Redesigning a minibinder against ribosomal protein L31

The starting design was a 68-residue helical minibinder that rested its second and third helices against the eukaryotic 60S ribosomal protein L31.

Target sequence: MAKGAGKIKRSEDVVTREYTIHLKKLLHGIGFKKRAPRAVKEVKAFAKKMMGTDDVRVDTKLNKFLWSQGIKAVPGRVRVRLARKRNDDEEATDKLYTLCTHVVVERHQYKGLQTVNVDE

Starting design: SENMTKEELREELEKGLPFLKAMMEAGTASEEGEQVYVGIQVALEANREDKLRGVVDWYLEDKEKLAQ

Structure prediction before any mutation:
């Protein structure tokens, strides 16, 4: 009768999820001079919270998207793909890292988007 | 930077690129320096005076920090 206890297995280290991050809400109250760099920092903090890794890497296309409206303005929301991967560098402090990539979403498609796991 | 022409803004940012690129390649760029590099690239690609000016103001204000 007993099923195996739900333990974290090595195969569960690698997971990919998509989220919509509401940057307008996260940046509320922040001065306007450096919003784009702050948005990148907030995306990293979100990824760290959701994926549990300290090593978070932001893909260049996502980074540039956050800057696309200039340094003082950021998109109100952004859809990201967070992929947690194994760090094969034997000198790495952390065994896992998370890569954040941009999911391009047309304006009308944001309505109703939810968190999803992406099967690989 | 309010008195700089668009061409002067571009020239200022282009002067900074080789330094920041070298720091990125050597692995010595700070997180802030990495974002300045991204901001310069985006501003030059957009080639709009308002976006160029915003990045120039940040770059000049924090230039000494980027040398760390």
């Amino acid at each position: 009768m007993a099923k195996g206890a739900g333990k974290i297995k090595r195969s569960e280290d690698v997971v990919t999820r998509e989220y919509t991050i509401h940057l307008k809400k996260l940046l509320h109250g922040i001065g306007f001079k450096k919003r784009a760099p702050r948005a990148v920092k907030e995306v990293k903090a979100f990824a760290k919270k959701m994926m549990g890794t300290d090593d978070v890497r932001v893909d260049t296309k996502l980074n540039k998207f956050l800057w696309s409206q200039g340094i003082k303005a950021v998109p109100g929301r952004v859809r990201v793909r967070l992929a947690r991967k194994r760090n094969d560098d034997e000198e790495a402090t952390d065994k896992l890292y998370t890569l954040c990539t941009h999911v391009v979403v047309e304006r009308h498609q944001y309505k109703g988007l939810q968190t999803v796991n992406v099967d690989e | 930077s309010e008195n700089m022409t668009k061409e002067e803004l571009r020239e200022e940012l282009e002067k900074g690129l080789p330094f920041l690129k070298a720091m990125m390649e050597a692995g010595t760029a700070s997180e802030e320096g990495e974002q300045v590099y991204v901001g310069i690239q985006v501003a030059l690609e957009a080639n709009r005076e308002d976006k160029l000016r915003g990045v120039v103001d940040w770059y000049l204000e924090d230039k000494e920090k980027l040398a760390q």

On binder helix 2, Q35 lay against target P37 and V40 and hydrogen-bonded to N63 and W67. Binder V38, Q41 and V42 gathered around target K64, while E31, E32 and E45 formed salt bridges with target K44, K34 and K64, respectively. Helix 3 contributed K51, W58 and D62.

All structures and binding changes here were computed rather than measured, and reflect how a structure prediction model rated each variant's interface. Each round mutated the best design so far, called the template.

1. The first round made R48K+K51H+W58Y. Binder R48 sat in a loop with no lasting target contact. K51 touched target Q69 and G70 and hydrogen-bonded to the S68 backbone, while W58 lay among target K34, P37, W67 and I71. The predicted effect was positive, and this variant became the template. Y58 kept the tryptophan's partners, H51 moved the hydrogen bond to the backbone of target Q69, and K48 stayed unengaged. A smaller ring or the shifted bond may have fitted better, but no single mutation can take the credit.

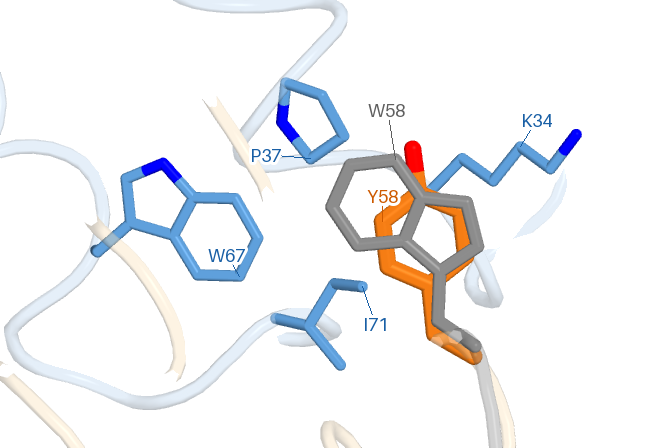
W58Y, with the old side chain in gray, the new one in orange, and target K34, P37, W67 and I71 in blue. Each close-up shows one of several predicted models, with close polar atoms joined by dashes; only those that persist from model to model count as bonds in the text.

2. Q35L+Y58V+D62E changed the glutamine bonded to target N63 and W67, the newly installed tyrosine, and an aspartate paired with target K34. Predicted affinity fell sharply, and the template stayed. L35 touched target P37, V40 and K41 without hydrogen bonds, V58 reached only target I71, and E62 lost the salt bridge. Binder V38 also came away from target W67. Giving up polar bonds and ring packing together probably explains the fall.

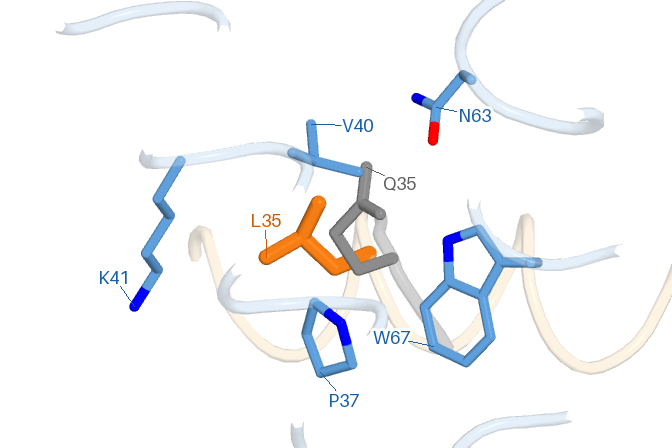
Q35L beside target P37, V40, K41, N63 and W67.

3. Y58I alone replaced the ring that met target K34, P37, W67 and I71. The variant ranked far worse and was set aside. Isoleucine retained target W67 and I71 and picked up K33, but lost K34 and P37. Elsewhere, binder H51 let go of target Q69, and Q35 of target P37. Hydrophobicity alone seemed insufficient here, perhaps because a short, branched side chain cannot span the surface that a flat ring covers.

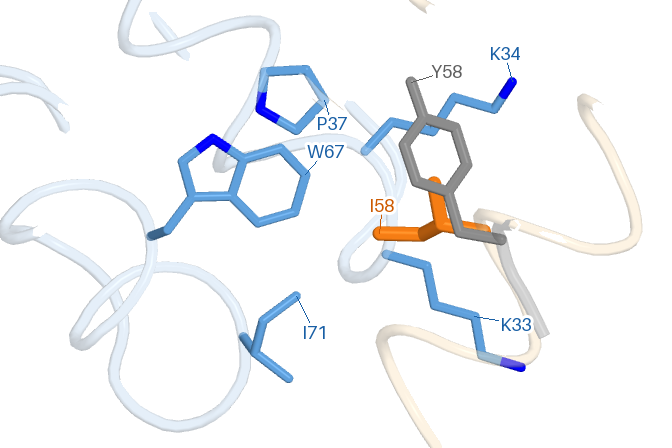
Y58I among target K33, K34, P37, W67 and I71.

4. Next came G39L+V42S+G54F. Binder G39 on helix 2 grazed target W67, G54 on helix 3 grazed target I71, and V42 leaned on target K64 and W67. The predicted effect was strongly negative, so the template was kept. The model could not place this binder reliably, leaving no new contacts to interpret. Bulk at the glycines may have crowded the interface, and serine may have given up useful packing.

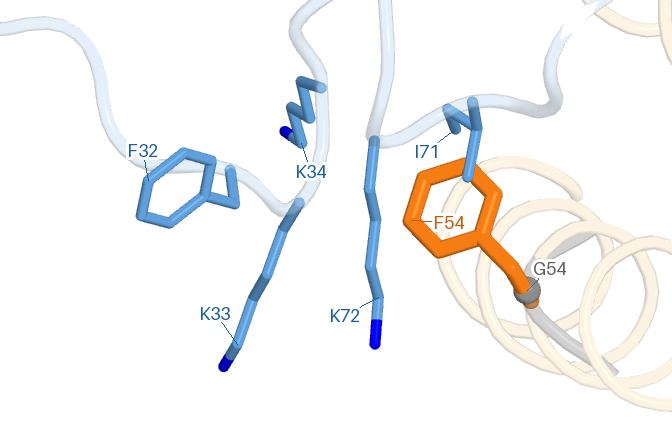
G54F, laid onto the template's pose, with target F32, K33, K34, I71 and K72.

5. G54V changed only the glycine that skimmed target I71. It was predicted to impair binding and was not retained. Valine contacted target K33 and I71, and binder D57 gained a salt bridge to K33. However, H51 lost its hold on target Q69, and Q35 left target P37. The added side chain may have nudged the binder away from contacts worth more than the new ones.

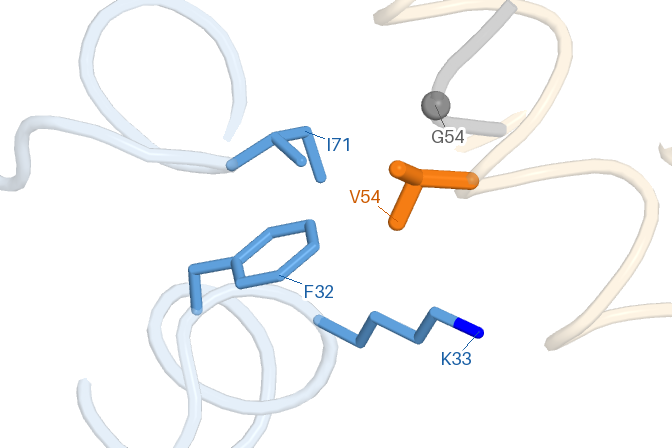
G54V near target F32, K33 and I71.

6. L9M altered a helix 1 leucine that had no consistent contact with the target. Predicted affinity rose, and M9 joined the template. Methionine did not engage the target either. The only new feature was binder K65 lying near target K34, a pairing of like charges that would ordinarily be unfavorable, so the contacts do not explain the gain.

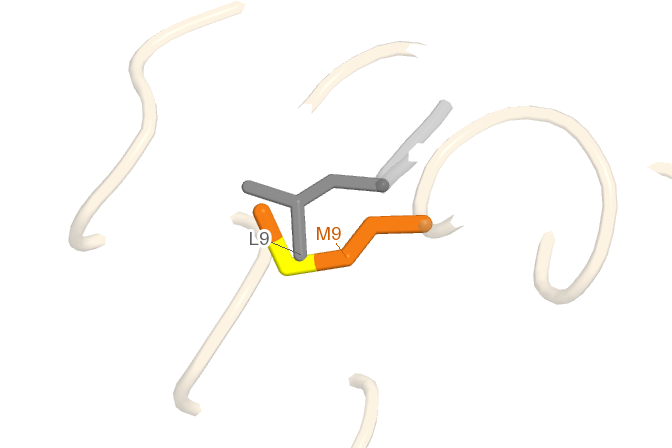
L9M, with no target residue close enough to draw.

7. In E31I+V55K+E61M, the old glutamates had formed salt bridges, E31 with target K44 and E61, in the current template, with target K34. Binder V55 had brushed target W67 and I71. This combination ranked far worse and was dropped. No dependable binding pose emerged. Removing charge pairs while putting a lysine beside a hydrophobic patch could account for that, though the effects cannot be separated.

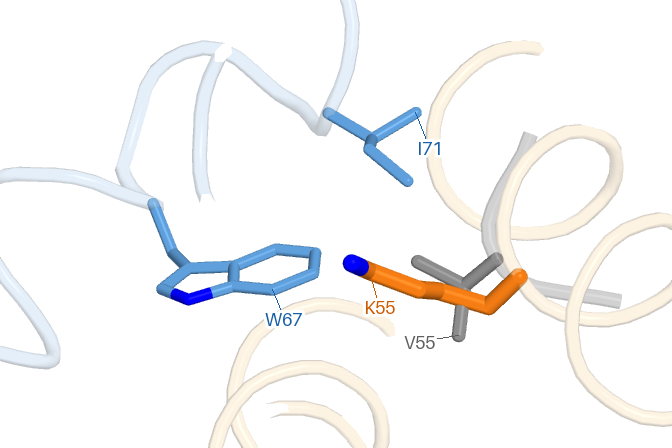
V55K, overlaid on the template's pose, with target W67 and I71.

8. Q35F+G54A+Y58L revisited the hydrogen-bonding glutamine, the glycine by target I71, and the tyrosine reaching target K34 and P37. Predicted affinity dropped steeply, leaving the template unchanged. F35 lay against target P37, V40 and K41 but made no hydrogen bonds, and A54 touched target I71. L58 met target K33, W67 and I71, just as isoleucine had. Binder E31 and H51 also lost their bonds to target K44 and Q69. The resemblance to round 3 suggests that the missing ring at 58 contributed.

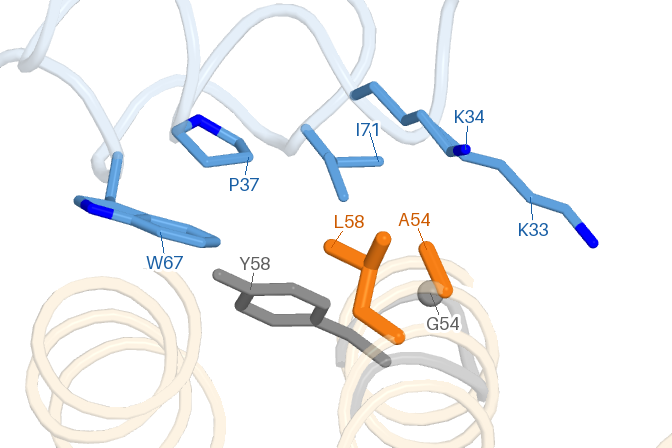
Y58L and G54A with target K33, K34, P37, W67 and I71.

9. V38A+Q41M changed the middle of helix 2, where V38 touched target N63, K64 and W67, and Q41 rested on K64. The pair was predicted to impair binding severely and was discarded. M41 still met target K64, but A38 fell short of W67. Despite some new packing nearby, binder Q35 lost its hydrogen bond to target N63, and E45 its salt bridge to target K64. Valine may have helped seat the helix so that those bonds could form.

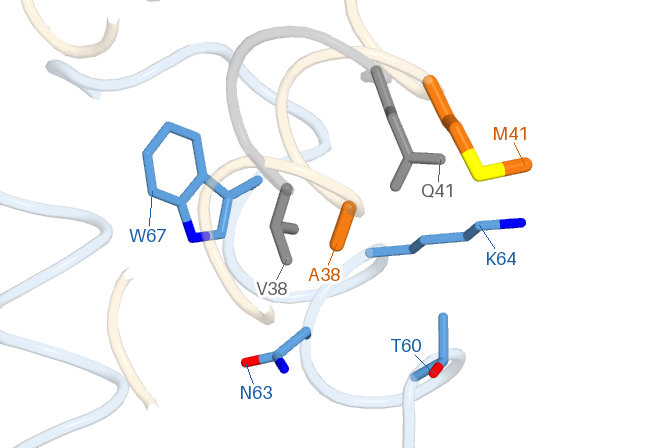
V38A and Q41M facing target T60, N63, K64 and W67.

10. E8Q removed a charge from helix 1, at a position with no regular target partner. Predicted affinity was essentially unchanged, and the template kept E8. Glutamine found no partner either, suggesting that this charge mattered little to the interface.

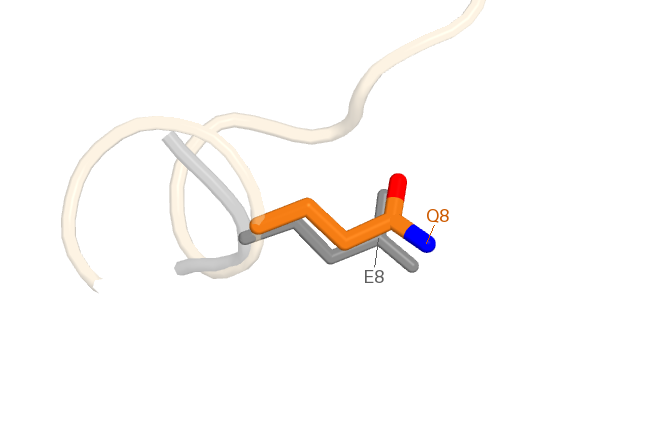
E8Q, with no target residue within drawing range.

11. E12V exchanged another helix 1 glutamate, also free of sustained target contact, for a small hydrophobic residue. The variant ranked about level with the template and was not adopted. V12 likewise stayed out of the interface, which probably explains the neutral result.

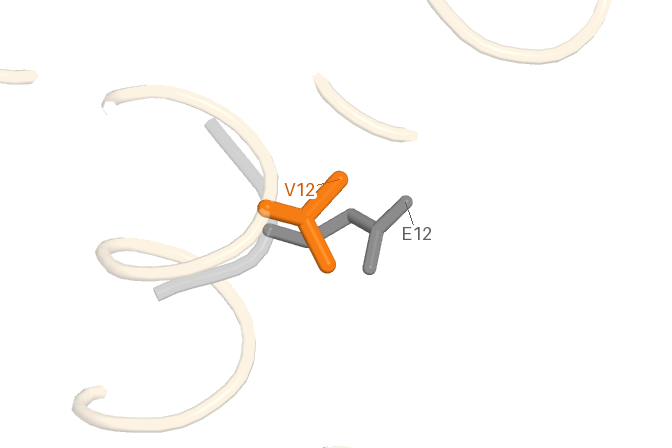
E12V, with no target residue near enough to appear.

12. G39K put a long, charged side chain where glycine had only just met target W67. The predicted effect was large and negative, and G39 stayed. As with leucine in round 4, the model found no convincing pose. Since hydrophobic and charged replacements both accompanied this result, lack of room is a plausible cause, although only lysine was tested alone.

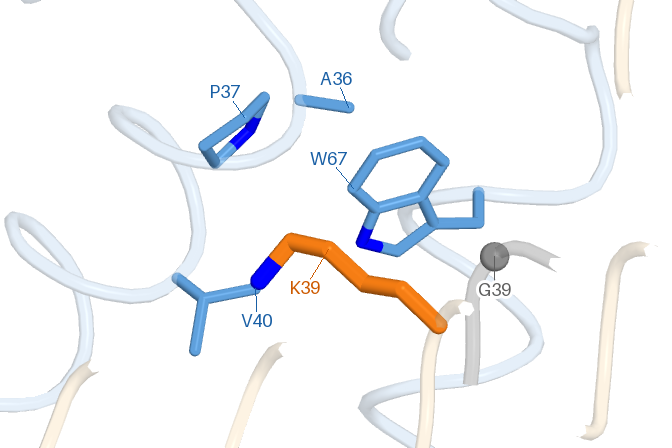
G39K with target A36, P37, V40 and W67.

13. H51Q+L52M+Y58F lay entirely on helix 3. H51 had bonded to the backbone of target Q69, L52 had no stable target contact, and Y58 occupied the patch around target W67. The predicted effect was neutral, and the template stood. F58 preserved all the tyrosine's packing partners, Q51 touched target G70 and bonded to the S68 backbone, and M52 remained unengaged. The ring at 58 therefore seemed more important than its hydroxyl.

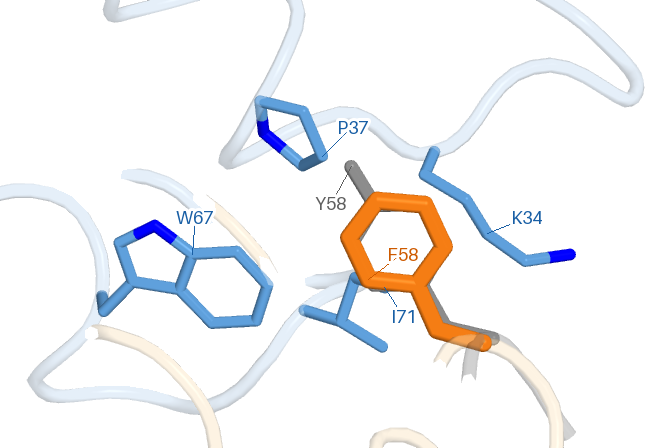
Y58F among target K34, P37, W67 and I71.

14. E32M+G54N replaced a glutamate paired with target K34 and the glycine at the edge of target I71. Predicted affinity fell, and neither mutation was kept. M32 made no lasting contact, while N54 touched target I71 and K72. The lost salt bridge may have mattered, but the result also fits round 5, where extra contacts at 54 came with a worse ranking.

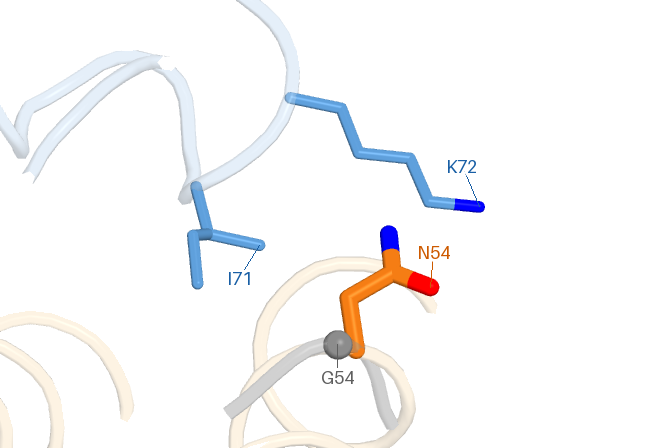
G54N next to target I71 and K72.

15. Q35W+V38T changed neighbors on helix 2 that both met target N63 and W67. The variant ranked worse and was passed over. W35 lay against target V40, K41 and K44 without the glutamine's hydrogen bonds, and T38 kept target N63 and K64 but lost W67. Binder Q41 and E45 disengaged from target K64, as did Y58 from target W67. A bulky ring, a more polar residue at 38, or both may have shifted the helix.

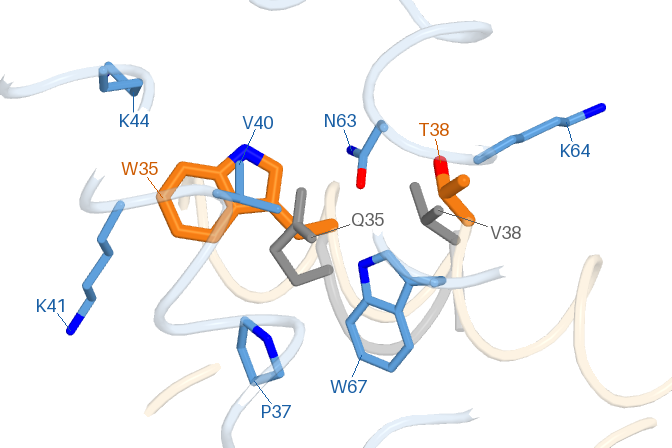
Q35W and V38T with target P37, V40, K41, K44, N63, K64 and W67.

16. E11A+D62F removed acidic side chains from helices 1 and 3. Neither had a persistent target contact in the template, although D62 had earlier paired with target K34. The mutations were predicted to improve binding, and both were carried forward. Neither A11 nor F62 settled against the target, so direct contacts offer no explanation, and either mutation could be responsible.

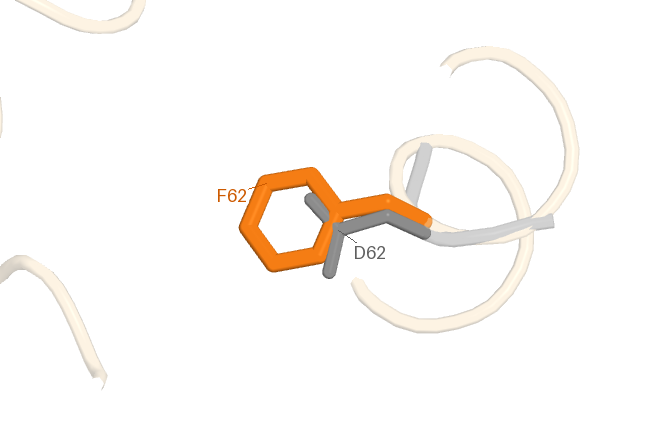
D62F, with no target residue close enough to show.

The best design came from round 16. It carried L9M+E11A+R48K+K51H+W58Y+D62F, ranked far better than the start, and had a confidently predicted interface.

Final design: SENMTKEEMRAELEKGLPFLKAMMEAGTASEEGEQVYVGIQVALEANKEDHLRGVVDYYLEFKEKLAQ

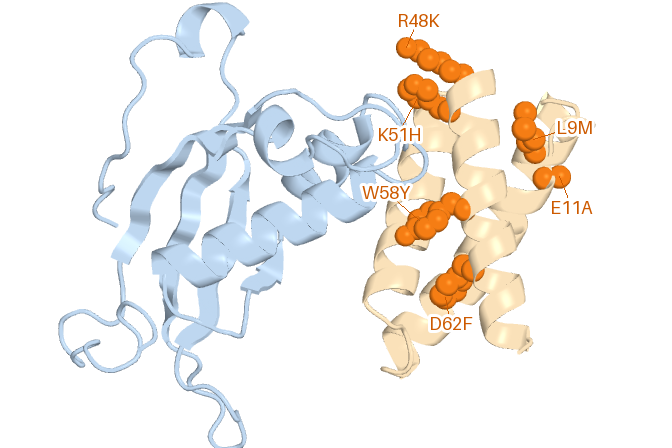
The final complex, with the target in pale blue, the binder in pale orange, and side chains that differ from the start as orange spheres.

The predictions favored a binder that fitted closely around target W67. That meant an aromatic ring at binder position 58, with tyrosine or phenylalanine spanning target K34, P37, W67 and I71. On helix 2, the best design kept Q35 for hydrogen bonds to target N63 and W67, and compact hydrophobic valines at 38 and 42, with Q41 alongside, though none of these was mutated alone. At binder position 51, histidine or glutamine could bond to the target backbone. Acidic E31, E45 and E61 completed the interface by pairing with target K44, K64 and K34.

The predictions argued against aliphatic residues at binder position 58, against replacing the glycines at 39 and 54, and against combinations that traded hydrogen bonds or salt bridges for hydrophobic bulk. Some predicted gains came from positions without direct target contact, whereas mutations that added contacts while displacing established ones ranked worse.